# Designing a minibinder for a bacterial Swt1-like HEPN domain-containing protein

Target sequence: MATVYVAIAAFENTVREFVSKRLLEIVGADWWKSAVPEKIRTRAETRMAQEAKVRWHTPRGDEPLNYTEFGDLASIMANNWQHFENHLESQDWTRQIMSTLERSRNVIMHSGELGLQDVERIGTAIRDWIRQVGA

Starting binder sequence: GEEEEEEALIDALADFFESILEDLRSPLKKNSSSGGGGRSSALFLRIYSKFARIVQAAADALRAEQEELLRRRRRR

Predicted starting complex, target first:
């Protein structure tokens, strides 16, 4: 189970990098404020500020994007679809991939175990994303 | 039993990570050598090279665990 969790976390970071580099390239340095929906931006910034108060623990990072979740990433891409449509199949497809991975991550965190069917679902989602983005 | 279920899950996990690596190898190789392949070639290469290394390490660890489990069963 730990191995699957590491893979999902690593994949989530690839999605974050994809979103940030694409928006930085097209929108510019102000993309976090100008391209990210206010509700998502505010929540990520609030969580970042709260973790900064917990000085005994290493924070997630210096970037507010590190405090977003799979669902937030899907919404950011949908809000800026004109900049992502050449790389992604559709908004619905993108949301479905992100939702599948978020659900599986929550199961691991809640119960600590996945079945073979769950592993297949995770693998399919990641492979579909890689094939689509890498085309 | 419990050992058989563990072995099946380890095998399935290793298979899926190896499949992810195979899907990554074709685009990574094409993008680095061709230059005229898919869209966002430079972006894909930068992002997914790190991911591929992490997935490779995970697959290697699972195959090593599988080999150790098989070794323990043979001693029994």

All structures and outcomes described here are predictions from a structural model and have not been verified by experiment.

## The target's first helix and the edges of the site

The first mutant, L62→A, ranked worse than the starting design. L62, in binder helix 2, had rested against target T3, and with alanine the model could not place the binder reliably. The shorter side chain probably no longer reached the target.

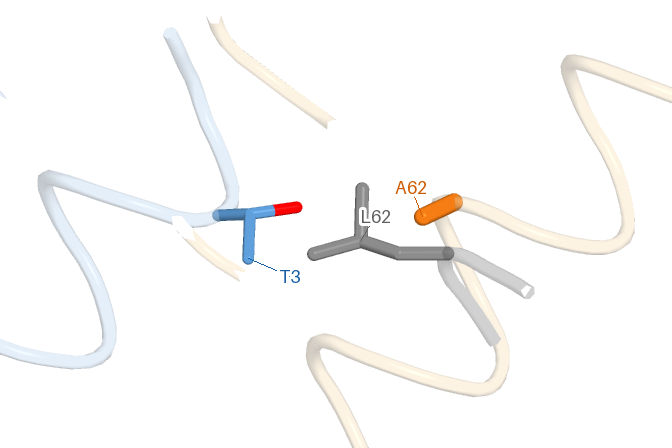
L62→A beside target T3, with the old side chain in gray, the new one in orange and target residues in blue. Here and below, any dashes link polar atoms that lie close in one sampled model; only those that persist from model to model count as bonds in the text.

F17→Y, in binder helix 1, reduced predicted binding. The phenylalanine had lain against target T3 and A7, whereas the mutant's pose was uncertain. Tyrosine adds a hydroxyl group, which may have lacked room or a polar partner there.

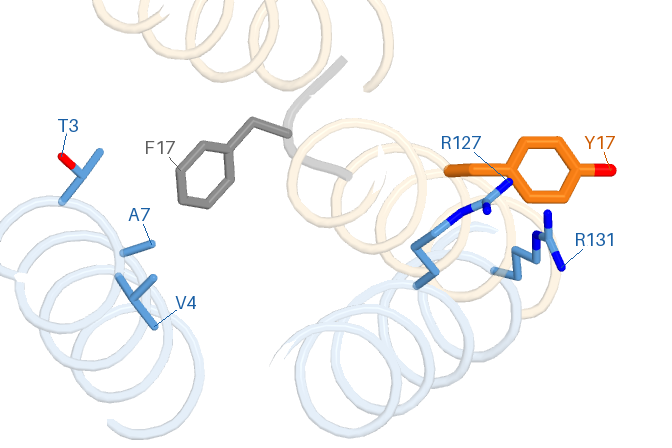
F17→Y overlaid on the earlier design's pose, with target T3, V4, A7, R127 and R131.

With A8→E/N31→H, both in helix 1, predicted affinity increased, and this mutant became the parent sequence. A8 had only grazed target L116, but the longer glutamate settled against it. N31 had lacked a stable contact, while histidine hydrogen-bonded to the backbone of target G134. Binder F17 also gained contact with target V4, and binder R46 formed a salt bridge with target E17. The substitutions came together, so neither could be credited alone.

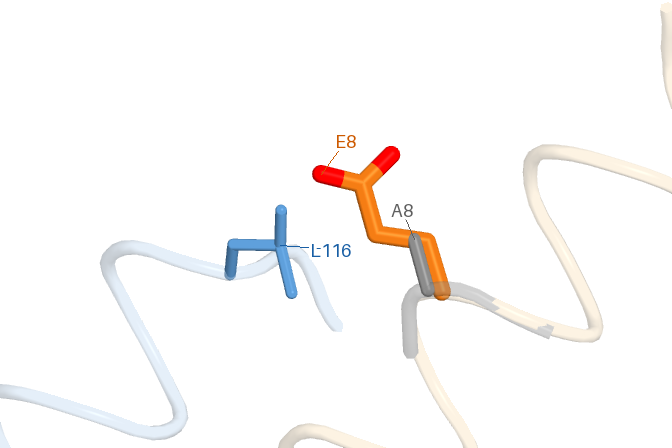
A8→E beside target L116.

## The nonpolar core and its surroundings

I47→L ranked far worse than the parent sequence. From helix 2, I47 had fitted against target T14, E17 and F18, and leucine left the complex without a dependable pose. The two side chains are equal in size but branch at different carbons, so shape seemed to matter as well as hydrophobicity.

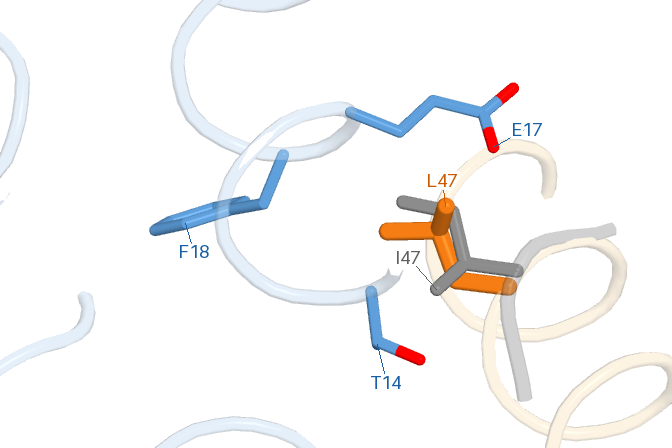
I47→L with target T14, E17 and F18.

Predicted affinity decreased with L43→F, one helical turn away. Leucine had touched target K21, and phenylalanine kept that contact while also reaching target F18. The contacts did not explain the loss, which illustrated that touching more of the target need not improve a design.

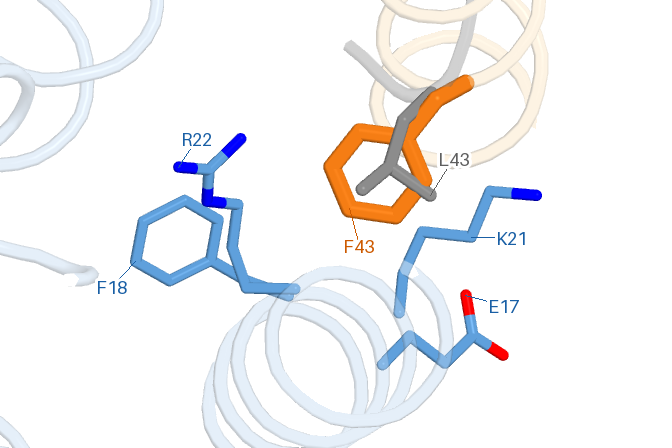
L43→F with target E17, F18, K21 and R22.

L24→A was expected to reduce affinity sharply. L24, in helix 1, had met target I130, and no reliable binding mode emerged with alanine. Trimming leucine to a methyl group probably left a gap between the nonpolar surfaces.

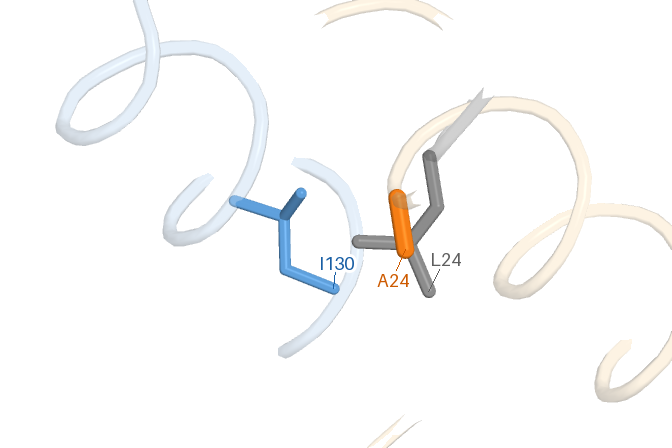
L24→A beside target I130.

The mutant L28→I also ranked much worse. L28 had made no persistent contact with the target, yet the predicted pose became uncertain, so direct contacts offered no explanation. Isoleucine branches close to the backbone and suits helices less well than leucine, and it may have disturbed the binder's own structure.

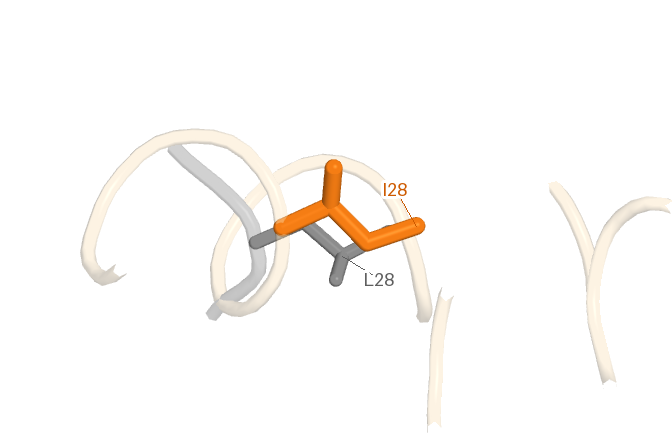
L28→I, with no target residue close enough to be drawn.

Predicted binding was greatly reduced by F17→I. In the parent sequence, the ring had covered target T3, V4 and A7, and without it the binder could not be docked with confidence. Taken with the tyrosine result, this suggested that these small target residues favored a flat, wholly nonpolar ring.

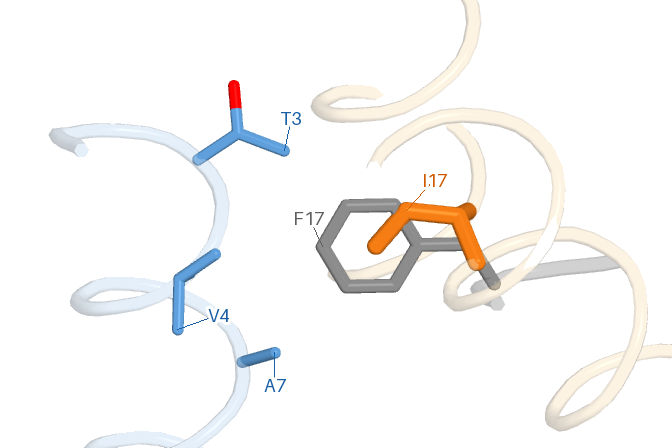
F17→I with target T3, V4 and A7.

I47→F caused a large decrease in predicted affinity. Isoleucine's fit against target T14, E17 and F18 gave way to an unresolved pose. Since leucine had fared similarly, bulk alone was an unlikely cause, and the site appeared to select for isoleucine's particular shape.

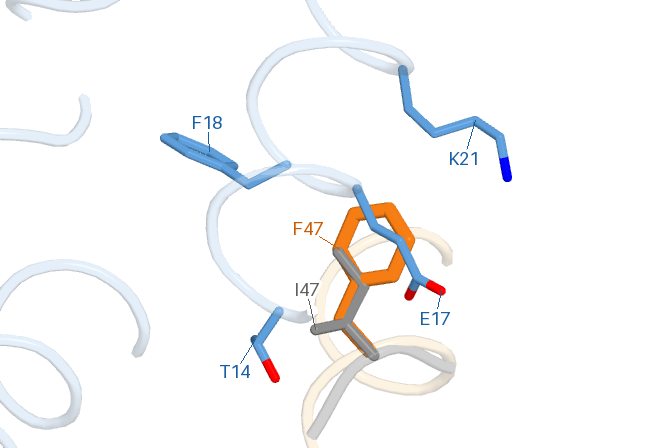
I47→F with target T14, E17, F18 and K21.

The double mutant L9→M/L43→F ranked far worse. L9, in helix 1, had brushed target M1, L114, L116 and V119, and L43 had leaned on target K21, but the mutant had no trustworthy pose. L43→F alone had been less damaging, which suggested that methionine added to the cost in this combination.

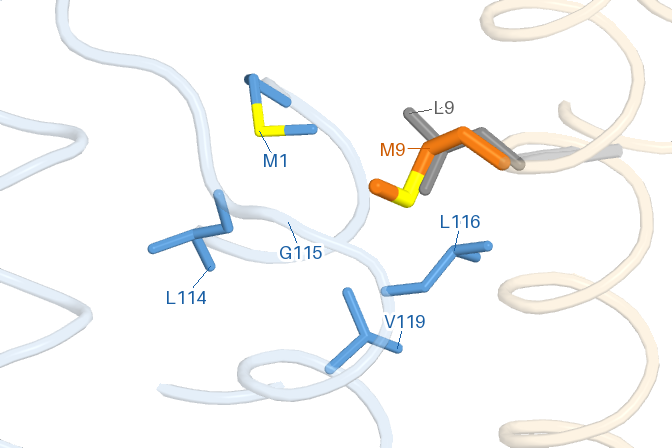
L9→M with target M1, L114, G115, L116 and V119.

For I20→D/I47→S, predicted binding fell steeply. I20, in helix 1, had nestled against target I126 and R127, and I47 against target T14, E17 and F18. With a small polar residue at each position, the model found no convincing complex. Aspartate might in principle pair with arginine, but burying a charge and giving up nonpolar surface are usually costly. The share of each substitution remained unknown.

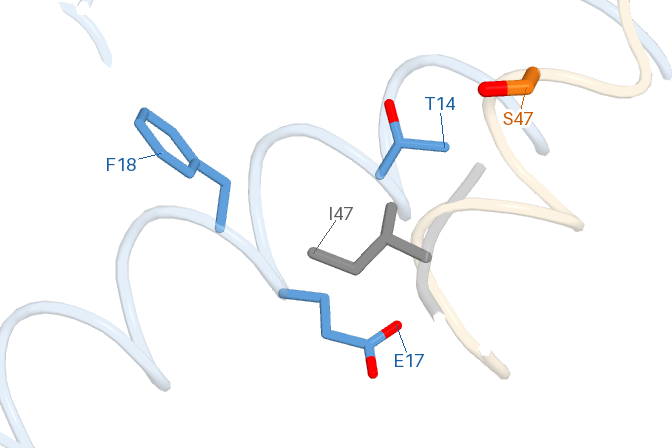
I47→S overlaid on the earlier design's pose, with target T14, E17 and F18.

## The target's C-terminal helix and the loops flanking it

A12→M/S40→A left predicted binding essentially unchanged and was not kept. A12, in helix 1, had skimmed target L116 and V119. Methionine made firmer contact with L116, but binder E8 lost its own, so one contact may simply have replaced another. In helix 2, S40 had lightly touched target R22 and H87, and alanine retained only the faint contact with H87.

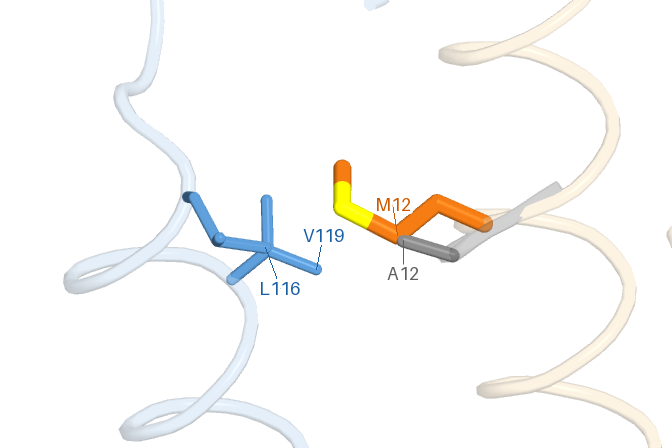
A12→M with target L116 and V119.

P27→Q ranked about the same as the parent sequence, which stayed in place. Proline and glutamine both lay against target G134 from helix 1. Binder H31 also moved into closer contact with that glycine, without a clear benefit.

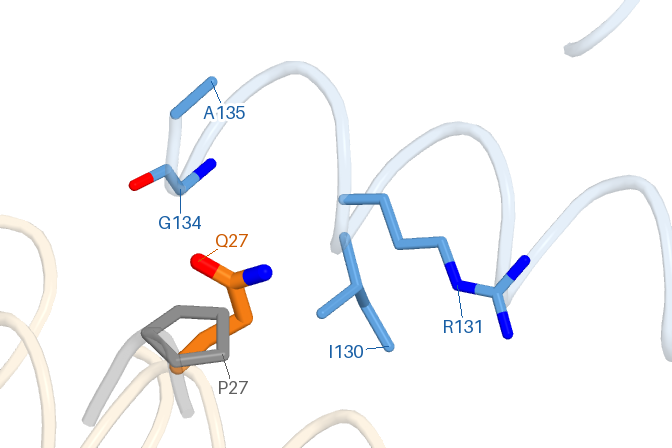
P27→Q with target I130, R131, G134 and A135.

E8→L/F44→T was expected to reduce affinity considerably. E8 had contacted target L116, and F44, in helix 2, had covered target V133 and G134. The mutant's placement was uncertain. Leucine would seem a reasonable partner for L116, making the loss of the broad ring a plausible cause, but neither substitution was tested alone.

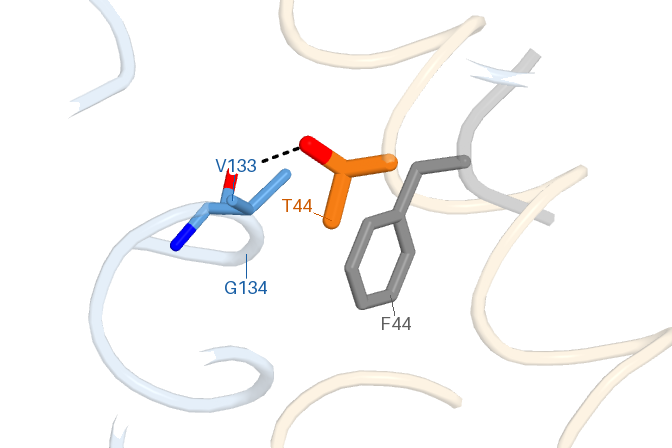
F44→T with target V133 and G134.

F16→M improved predicted binding and was carried into the new parent sequence. Both side chains reached from helix 1 to target V119, I122 and G123, so the contacts alone did not account for the gain. Methionine is nonpolar but more flexible than an aromatic ring, and it may have followed this surface more closely.

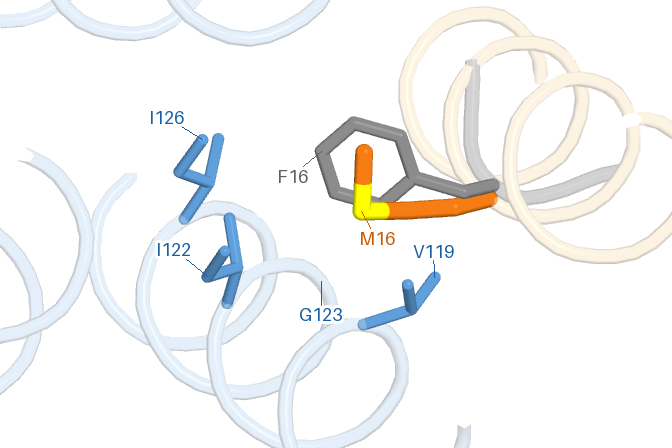
F16→M with target V119, I122, G123 and I126.

On this parent sequence, L9→M ranked worse. Leucine's main partner had been target M1, and methionine extended its reach to target G115, L116 and V119, while binder D23 gained close contact with target R131. These additions did not explain the decline, although it agreed with the earlier double mutant containing M9.

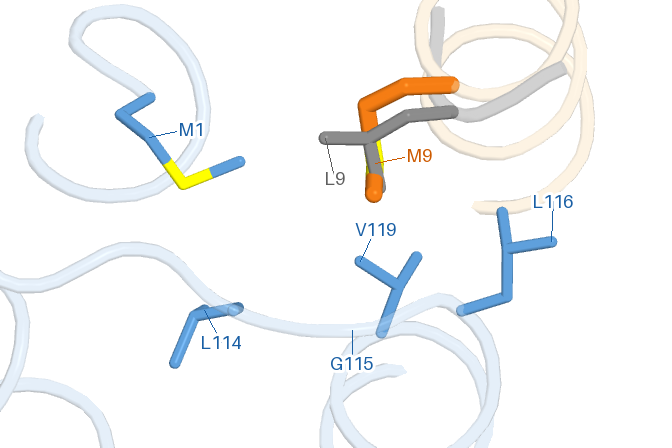
L9→M with target M1, L114, G115, L116 and V119.

## The aromatic residues of binder helix 2 and the target's C-terminus

Predicted affinity decreased markedly with F44→M/F51→Q. F44 had lain over target V133 and G134, while F51 had bridged target A10, F11, T14 and I126. Without the two rings, no well-defined complex was predicted. A polar amide probably suited the largely nonpolar pocket around F51 poorly, though its effect could not be separated from that of M44.

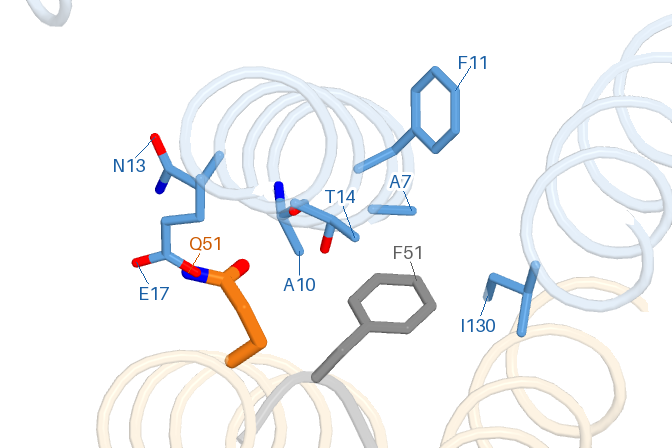
F51→Q with target A7, A10, F11, N13, T14, E17 and I130.

L43→F/F44→R reduced predicted binding. F43 again added target F18 to its contact with target K21. Arginine kept the contacts of F44 with target V133 and G134 and hydrogen-bonded to their backbone, while binder Y48 reached target I130. However, binder P27 lost contact with G134, and binder K30 and H31 lost their hydrogen bonds to the backbone of target A135 and G134, respectively. Arginine may have displaced these neighbors, but L43→F had been unfavorable by itself and could also explain the result.

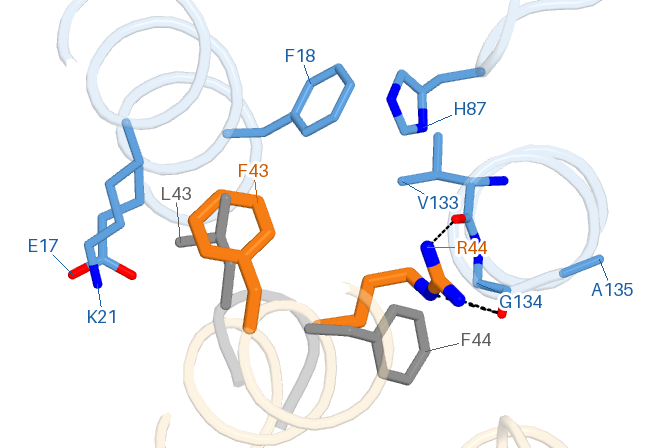
L43→F/F44→R with target E17, F18, K21, H87, V133, G134 and A135.

P27→Q, now in the parent sequence containing M16, ranked better and was kept. Glutamine preserved the contact with target G134, and binder H31 again drew against that residue. Binder L9 gained target L114, while binder K30 lost its hydrogen bond to the backbone of target A135. Replacing proline can relieve strain in a helix, but the same substitution had been neutral before. Any benefit therefore seemed to depend on the surrounding sequence, for reasons the contacts left unclear.

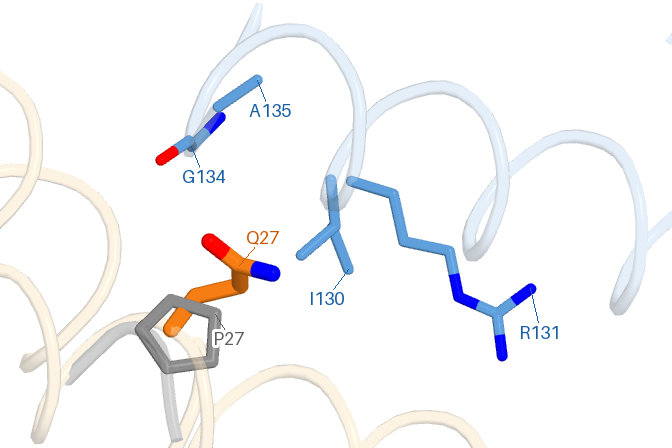
P27→Q with target I130, R131, G134 and A135.

## What the target wants from a binder

The best design carried A8→E/F16→M/P27→Q/N31→H. It ranked far better than the starting design, and its interface was predicted with confidence.

Final binder sequence: GEEEEEEELIDALADMFESILEDLRSQLKKHSSSGGGGRSSALFLRIYSKFARIVQAAADALRAEQEELLRRRRRR

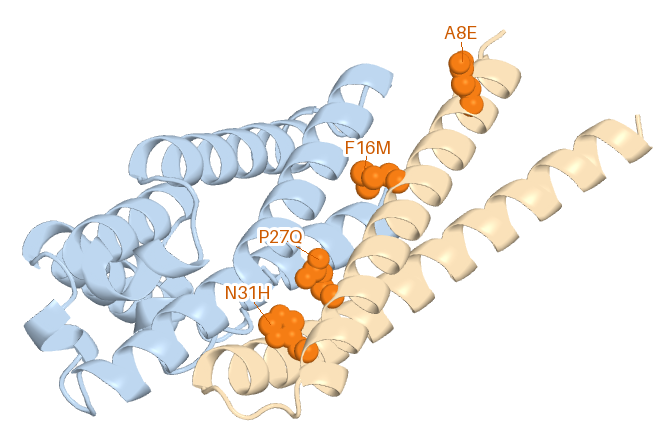
The final complex, with the target in pale blue, the binder in pale orange and side chains that differ from the start as orange spheres.

The predictions favored a closely fitted nonpolar core spread over both binder helices. Single substitutions supported phenylalanine at 17 against target V4 and A7, leucine at 24 against target I130, isoleucine at 47 against target T14, E17 and F18, and leucine at 62 against target T3. Flexible methionine was preferred at 16, beside target V119, I122 and G123. Binder I20, F44 and F51 also appeared important, although they were changed only in double mutants.

At the rim, the favored design used polar side chains. Binder E8 met target L116, Q27 lay against target G134, and K30 and H31 hydrogen-bonded to that glycine's backbone. Binder D23 formed salt bridges with target R127 and R131, as did binder R39 with target E25, and binder Y48 hydrogen-bonded to target W129. The individual value of these hydrogen bonds and salt bridges was not tested.

The predictions argued against shrinking the core residues, making them polar, or assuming that similar hydrophobic side chains were interchangeable, even at binder L28 outside the contact surface. They also favored keeping leucine at 9 and 43, where the replacements touched more of the target yet ranked worse.